We began with an antibody Fv set against a STAS domain-containing protein from Oleispira, with loops from both chains lying across a largely helical surface. Every structure and binding change here came from computation, and none was measured.

The target sequence was: MSEGHQVECGERMTIEKVESLYSQLESALLEHGKIELIADRVQQCDTASLQLIVNLLKASKQQGHSVIWIKPSQAIINVAELLGLIEPLELTQHIVR

The starting design was: VH: EVQLLESGGGLVQPGGSLRLSCAASGFTFSRYPFSWVRQAPGKGLEWVSAIGPNGGETYYADSVKGRFTISRDNSKNTLYLQMNSLRAEDTAVYYCAKWEGASDYWGQGTLVTVSS VL: DIQMTQSPSSLSASVGDRVTITCRASQSILLIQNWYQQKPGKAPKLLIYAVDYQASGVPSRFSGSGSGTDFTLTISSLQPEDFATYYCQQIQDPVRWTFGQGTKVEIK

Computed backbone of the complex, before any changes:
């Protein structure tokens, strides 16, 4: 029904940035049925940020909402593979080489 | 089938060096990051090091930084751990490991004993 | 850094018992938290990842839960093949892994 709401992940998905990102995502989940994570420019990410996204994905499914990745960067893919989080992050469809 | 085979363990004196290898088969080696995990006899698991798929990203436990170097040769499907300045507390079985989706894969382990 | 402390260090239980193993982090942070099983002479095997996701091929009697500082592995009905040592593990920034000291489960 509603159009996707786009959230820009920027160049750094790190604990220092995650409070602002999480607040945006919580608000967007209340207002929209679909959130699109624009992640093509992410050059650095950390464990805390990826765990936050896992929690968001779990919560959105329980509420019947949709959260999808738009062009997740190789930096995100690499760290997710090192952490064993490809499946919890729903990145399987983005592993193309 | 996915196989990981460690080799290169043995007896070495303190201050010595060893190079461990982990030969991989049954999957596209260059797509996956790898880790080394060790276990001292009768003790728990301790992570040692990790390396990204292209070898540009490397990570080390504080206990081995400056002494150990992880590397890989994607043309030979082989992961390496160069261990220098070995100490008695480095005595352990060393495993290489990788993840694929909801599965983990480990080698059989290779024993490193550091003793006078 | 964050330490992971498992409780208990060992336990004995009968087939069919519900077994609970806890893992406590020294600080409350966002964590990637996993559980492993290891049988004598064998490499570890992943049971639970990202707190409560089951690894491939893991029986449904194994489940994980927790948040903040406290995490739990539950075996709903202990089986004879569940004799093993269990390790919690966390991953912190960027990819530092820390294992708990282990919990040995004996079947009686």
């Amino acid at each position: 029904m509603s159009e996707g709401h786009q959230v820009e992940c920027g160049e750094r998905m790190t604990i220092e940035k995650v409070e602002s990102l999480y607040s945006q995502l919580e608000s967007a989940l209340l207002e929209h049925g679909k959130i699109e994570l624009i992640a093509d420019r992410v050059q650095q990410c950390d464990t805390a940020s990826l765990q936050l996204i896992v929690n968001l994905l779990k919560a959105s499914k329980q509420q019947g909402h949709s959260v999808i990745w738009i062009k997740p960067s190789q930096a995100i893919i690499n760290v997710a593979e090192l952490l064993g989080l490809i499946e919890p992050l729903e990145l399987t469809q983005h592993i193309v080489r | 089938e996915v196989q990981l085979l460690e080799s290169g363990g043995g007896l070495v004196q303190p201050g010595g060096s060893l190079r461990l290898s982990c030969a991989a088969s049954g999957f596209t080696f260059s797509r996956y990051p790898f880790s080394w995990v060790r276990q001292a006899p009768g003790k728990g698991l301790e992570w040692v090091s990790a390396i990204g798929p292209n070898g540009g990203e490397t990570y080390y436990a504080d206990s081995v930084k400056g002494r150990f170097t992880i590397s890989r040769d994607n043309s030979k499907n082989t992961l390496y751990l160069q261990m220098n300045s070995l100490r008695a507390e480095d005595t352990a079985v060393y495993y290489c490991a990788k993840w694929e989706g909801a599965s983990d894969y480990w080698g059989q382990g290779t024993l490193v004993t550091v003793s006078s | 850094d964050i330490q992971m402390t498992q409780s208990p260090s060992s336990l004995s239980a009968s087939v069919g018992d519900r077994v609970t193993i806890t893992c406590r982090a020294s600080q409350s942070i966002l964590l990637i938290q996993n559980w492993y099983q290891q049988k004598p002479g064998k490499a570890p095997k992943l049971l639970i990842y990202a707190v409560d996701y089951q690894a491939s091929g893991v029986p449904s009697r194994f489940s994980g839960s927790g948040s903040g500082t406290d995490f739990t592995l539950t075996i709903s009905s202990l089986q004879p093949e569940d004799f093993a040592t269990y390790y919690c593990q966390q991953i912190q920034d960027p990819v530092r892994w820390t294992f708990g000291q282990g919990t040995k489960v004996e079947i009686k």

Numbering runs sequentially along each chain. Antibody residues are marked heavy or light, and unmarked residues belong to the target. At the start, heavy P33 and Y59 and light I32, I91 and V95 covered a hydrophobic patch of L82, L83 and L85. Light CDR2 rested on P88, with light D52 forming a salt bridge to K58.

The first trial changed R to N at heavy position 31, which grazed E81, I95 and R97, and I to V at light position 32, which touched T47, L83 and L85. Here's what the pair did: it raised predicted affinity, and became the reference, our best design so far. Heavy N31 lay against R97 and hydrogen-bonded to it through the backbone, while the valine kept the old contacts. Removing a positive charge near R97 may have helped.

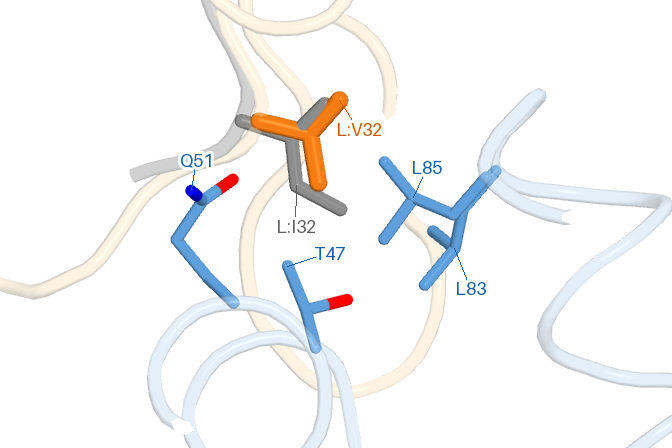
Light I to V at position 32 beside T47, Q51, L83 and L85, with the old side chain gray, the new one orange and target residues blue. Here and below, any dashes link polar atoms that lie close in one sampled model; the description keeps to bonds found in a majority of the models.

Next came A to W at light position 50, against P88, and D to Y at light position 93, which sat by D46 and hydrogen-bonded to the T47 and A48 backbone. In this variant, predicted recognition was far poorer than in the reference. No reliable pose emerged, though crowding by the large rings seemed plausible.

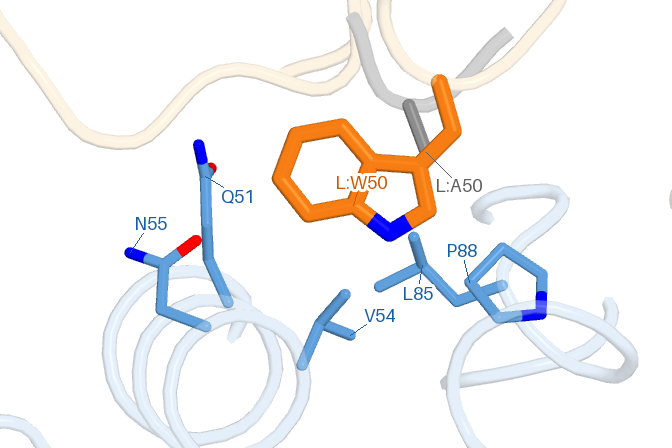
Light A to W at position 50, with Q51, V54, N55, L85 and P88.

The third trial changed P to K at heavy position 53 and E to D at heavy position 57, both contacting N78. It added A to N at heavy position 102, grazing E87, and Y to F at light position 53, against K58 and P88. Think of this set as a large upgrade to predicted binding; all four were carried forward. Heavy K53 formed a salt bridge with E81, despite lying near the positive R97. Heavy N102 met E87 and light F53 kept its partners, while heavy D57 disengaged and heavy Y32 lost E81. The new charge pair was a likely contributor, but was never isolated.

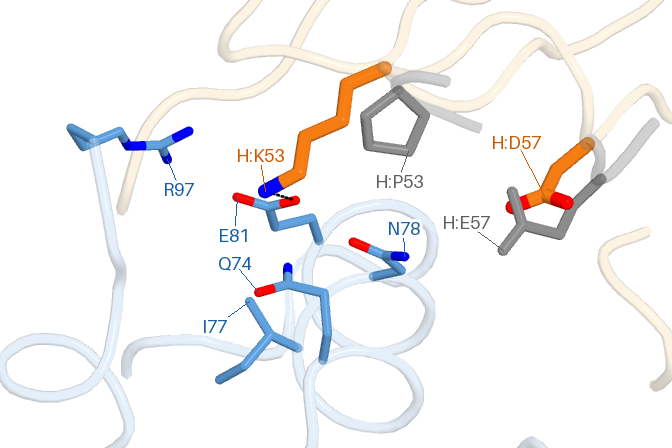
Heavy P to K at position 53 and E to D at position 57, with N78, E81 and R97.

Then came N to D at heavy position 31, against R97, and L to F at light position 30, against A48, Q51 and L52. Following these changes, predicted binding was reduced. The aspartate kept the R97 contacts without adding a salt bridge, and the phenylalanine traded Q51 for I15, perhaps fitting less well than an aliphatic chain.

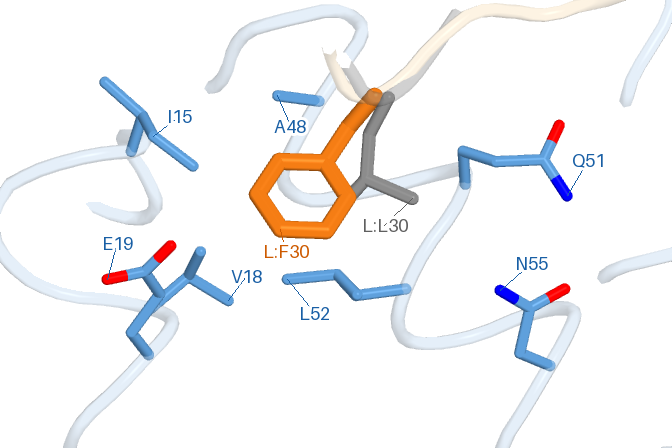
Light L to F at position 30, with I15, A48, Q51 and L52.

The fifth trial changed P to G at heavy position 33, resting on E81 and L82, and D to G at light position 52, the partner of K58. The pair was flagged for a large predicted affinity loss. The complex could not be placed with confidence; glycine presumably gave up both packing and charge pairing, and may have loosened the loops.

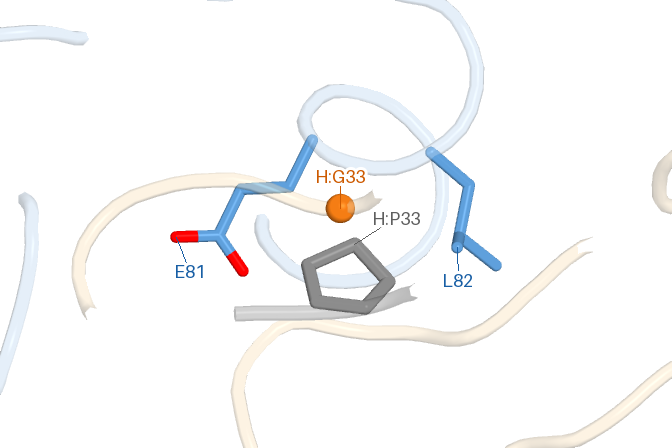
Heavy P to G at position 33, with E81 and L82.

Next were Y to E at heavy position 59, against L82, and D to H at light position 93, against D46 and T47. Together they lowered predicted affinity. The histidine reached V79 and L83 and made a backbone hydrogen bond to T47, but the glutamate found no lasting partner and heavy K53 lost its packing against E81. Uncovering L82 probably carried a cost.

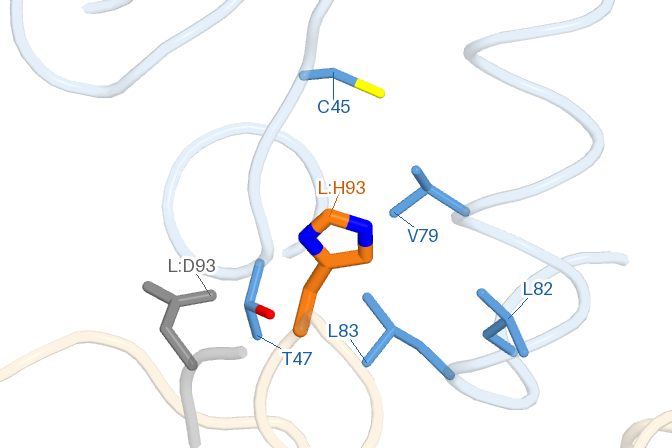
Light D to H at position 93, with T47, V79 and L83, the old binder overlaid on the new pose.

The seventh trial changed D to L at light position 52, paired with K58, and I to V at light position 91, against L83. Modelled recognition fell far below that of the reference. There was no dependable pose to inspect, but leucine could not form the salt bridge, and the shorter valine may have covered L83 less well.

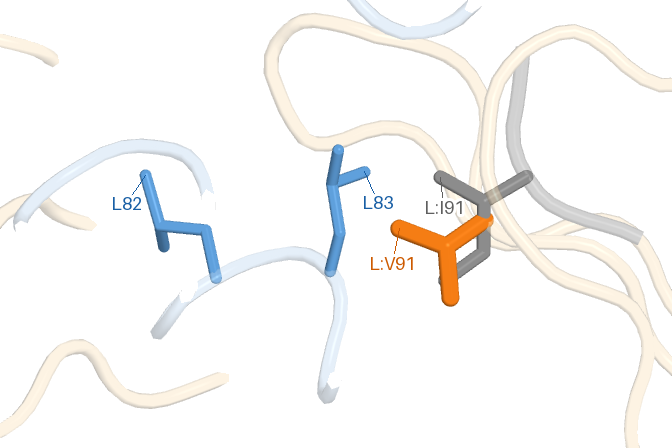
Light I to V at position 91, with L82 and L83, the variant overlaid on the earlier pose.

The eighth changed K to R at heavy position 53 and D to E at light position 52, the salt-bridge partners of E81 and K58 respectively. This amounted to a large downgrade in predicted binding, with no trustworthy pose. Both charges were preserved, suggesting that length or shape mattered at one site or both.

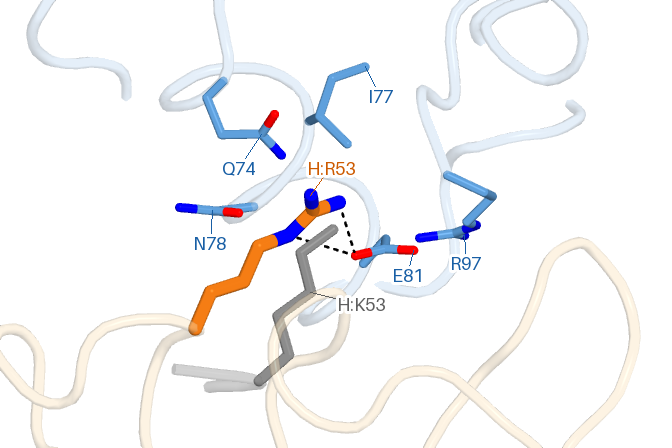
Heavy K to R at position 53, with N78, E81 and R97.

Then came L to D at light position 31, brushing T47 and Q51, and D to P at light position 93, which touched D46 and hydrogen-bonded to T47. Afterward, computed binding was reduced. Light D31 met N55 and light V32 gained Q51, but heavy K53 no longer packed against E81. The proline touched T47 without the old hydrogen bonds, a possible source of the loss.

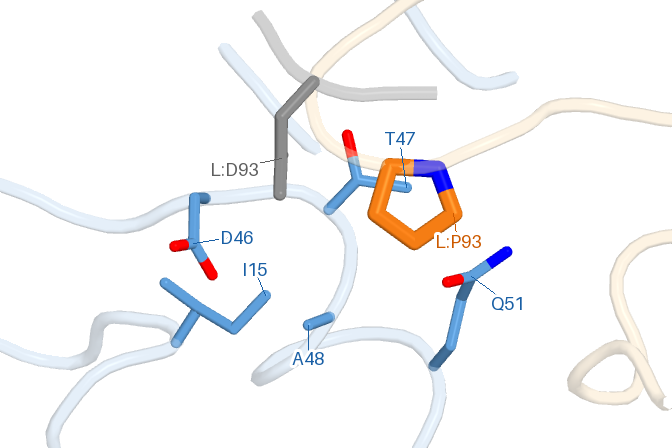
Light D to P at position 93, with D46, T47 and A48.

The tenth trial changed Y to T at heavy position 59, against L82, and L to I at light position 30, against A48, Q51 and L52. The prediction flagged an affinity loss. Isoleucine kept the same partners while threonine lost L82, again suggesting that the tyrosine's reach was useful.

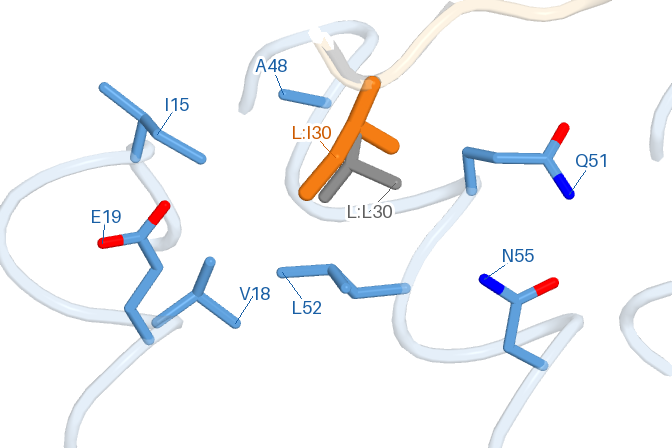
Light L to I at position 30, with A48, Q51 and L52.

Next came Y to H at heavy position 32, grazing R97, and V to L at light position 32, against L85. These changes sharply lowered predicted affinity and left the pose uncertain. Since isoleucine and valine had both been accommodated at light position 32, leucine's different branching was one suspect.

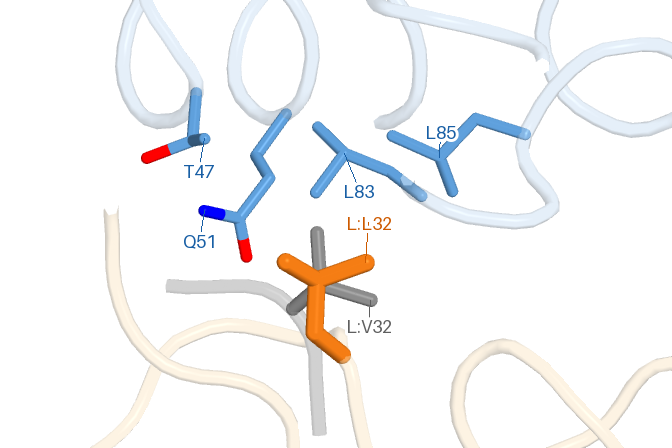
Light V to L at position 32, with T47, Q51, L83 and L85.

The twelfth trial changed V to T at light position 51, which had no stable contact, and D to S at light position 93, against D46 and T47. In this variant, predicted recognition improved, making it the new reference. Serine hydrogen-bonded to D46 and the A48 backbone, and threonine just brushed K58. Nearby, light L30 gained V18, light V32 gained Q51, and light P94 added a backbone hydrogen bond with T47, although heavy N102 lost E87 and light V95 lost L82. Replacing repulsion between two acids with a hydrogen bond was the likeliest explanation.

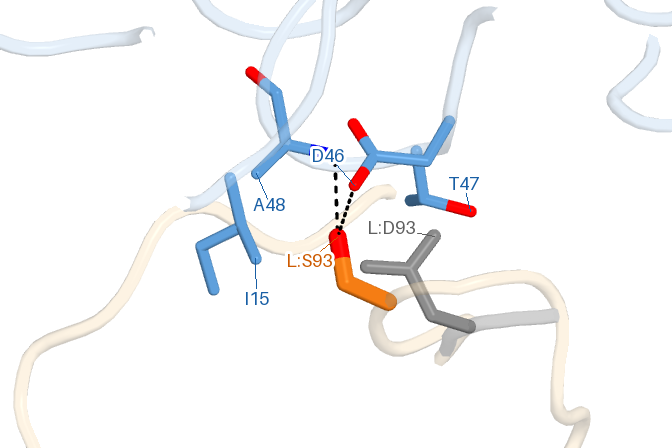
Light D to S at position 93, with D46, T47 and A48.

Then came L to I at light position 30, now touching V18, A48, Q51 and L52, with W to F at light position 97, against L82. Think of these as an upgrade to predicted binding; both entered the reference. Isoleucine lost V18, phenylalanine only skimmed L82 and L83, and heavy Y32 lost packing against R97, so the contacts did not explain the gain.

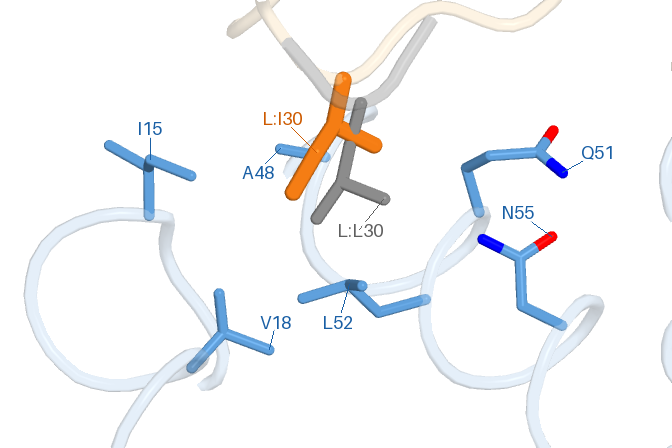
Light L to I at position 30, with V18, A48, Q51 and L52.

The fourteenth trial changed P to Y at heavy position 33, on E81 and L82, and V to N at light position 32, on T47, Q51 and L85. Following this, predicted binding was greatly reduced, with no credible pose. The tyrosine may have been too bulky, or the asparagine too polar beside L85.

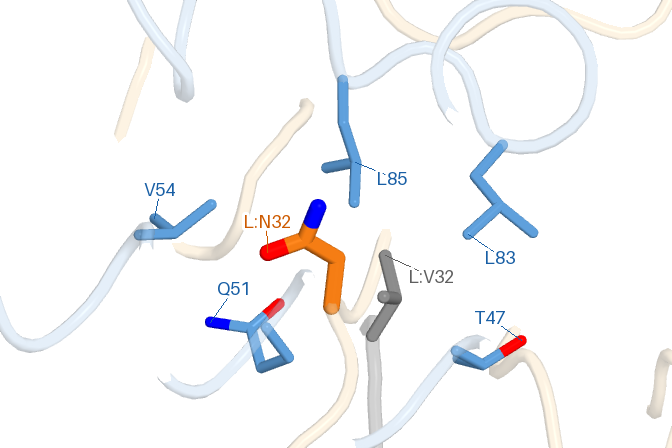
Light V to N at position 32, with T47, Q51 and L85, the variant overlaid on the earlier pose.

Next were I to L at light position 30, against A48, Q51 and L52, and S to Y at light position 93, hydrogen-bonded to D46 and A48. The flag here was a predicted affinity loss. Leucine kept the same partners, whereas tyrosine exchanged the hydrogen bonds for contact with I15, probably a poor trade.

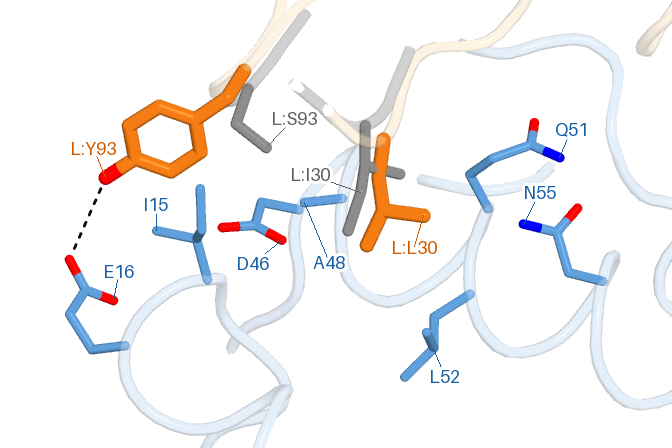
Light I to L at position 30 and S to Y at position 93, with I15, D46, A48, Q51 and L52.

The sixteenth trial changed Y to W at heavy position 32 and G to E at heavy position 101, which grazed R97 and E87 respectively. It also changed D to Q at light position 52, paired with K58, and S to L at light position 93, bonded to D46 and A48. The set lowered predicted affinity steeply. Without a reliable pose, lost polar contacts and a new acid near E87 remained only possible causes.

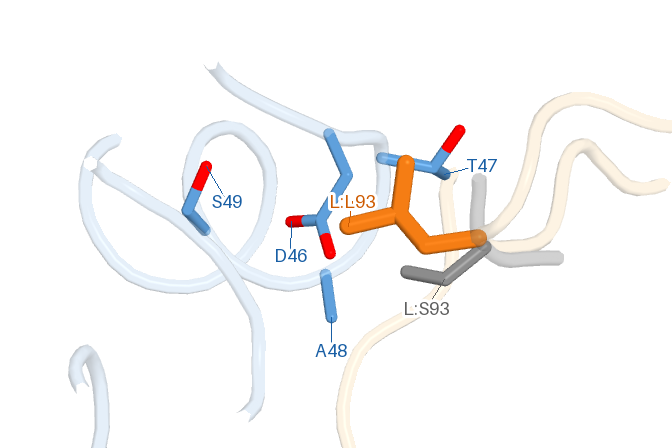
Light S to L at position 93, with D46, T47 and A48, the variant overlaid on the earlier pose.

Then came W to F at heavy position 99, lying on G84, and I to S at light position 30, against A48, Q51 and L52. Modelled recognition was far poorer than in the reference. Phenylalanine lost G84, while serine kept L52 and hydrogen-bonded to N55. Light V32 and I91 gained backbone hydrogen bonds to Q51, but light V32 lost T47 and L85, and light S93 no longer packed against D46. The added hydrogen bonds apparently could not repay the lost packing.

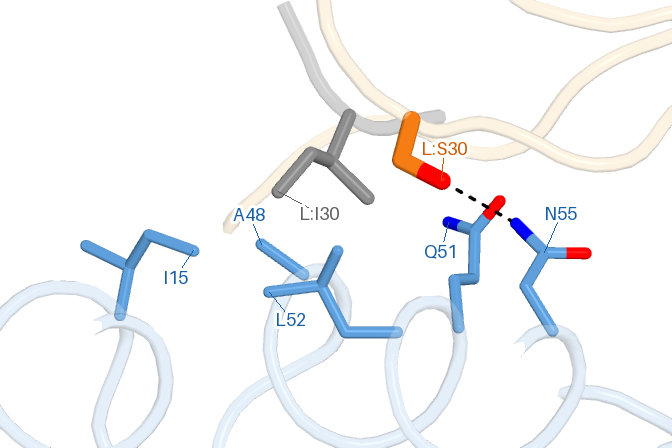
Light I to S at position 30, with A48, Q51, L52 and N55.

The eighteenth trial changed D to G at light position 52, paired with K58, and P to I at light position 94, whose backbone hydrogen-bonded to T47. This was a large downgrade to predicted binding. The pose shifted: glycine only grazed K58, isoleucine lay against D46, and light F53 gained V54, while light A50 left P88 and light S93 lost its bond to A48. Losing polar anchors in two loops plausibly let the antibody slide.

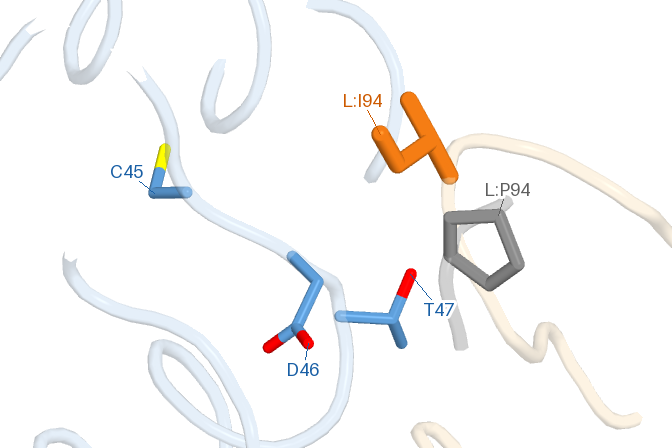
Light P to I at position 94, with C45, D46 and T47.

The best design was therefore that of the thirteenth trial, predicted to bind far better than the start, with a confidently modelled interface. It carried heavy N31, K53, D57 and N102, and light I30, V32, T51, F53, S93 and F97.

Its sequence was: VH: EVQLLESGGGLVQPGGSLRLSCAASGFTFSNYPFSWVRQAPGKGLEWVSAIGKNGGDTYYADSVKGRFTISRDNSKNTLYLQMNSLRAEDTAVYYCAKWEGNSDYWGQGTLVTVSS VL: DIQMTQSPSSLSASVGDRVTITCRASQSIILVQNWYQQKPGKAPKLLIYATDFQASGVPSRFSGSGSGTDFTLTISSLQPEDFATYYCQQIQSPVRFTFGQGTKVEIK

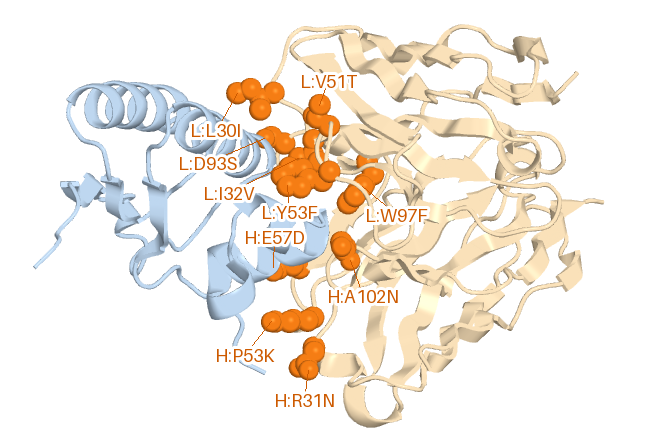
The whole final complex, with the target pale blue, the binder pale orange and side chains that differ from the start as orange spheres.

So what did this target want? Changes always came in groups, so each preference is an inference. The predictions favored hydrophobic cover from L82 to L85, supplied by heavy P33, Y59 and W99 and light V32, I91 and V95. They favored an aliphatic side chain at light position 30 against A48, Q51 and L52, and small light A50 with aromatic light F53 over P88. Around that packing, they favored lysine at heavy position 53 for E81, aspartate at light position 52 for K58, neutral heavy N31 by R97, and a small hydroxyl at light position 93 for D46, with light P94 holding T47. They disfavored designs that replaced light D52, even with glutamate, added bulk at light positions 50 or 93, or traded the hydrophobic contacts for polar side chains.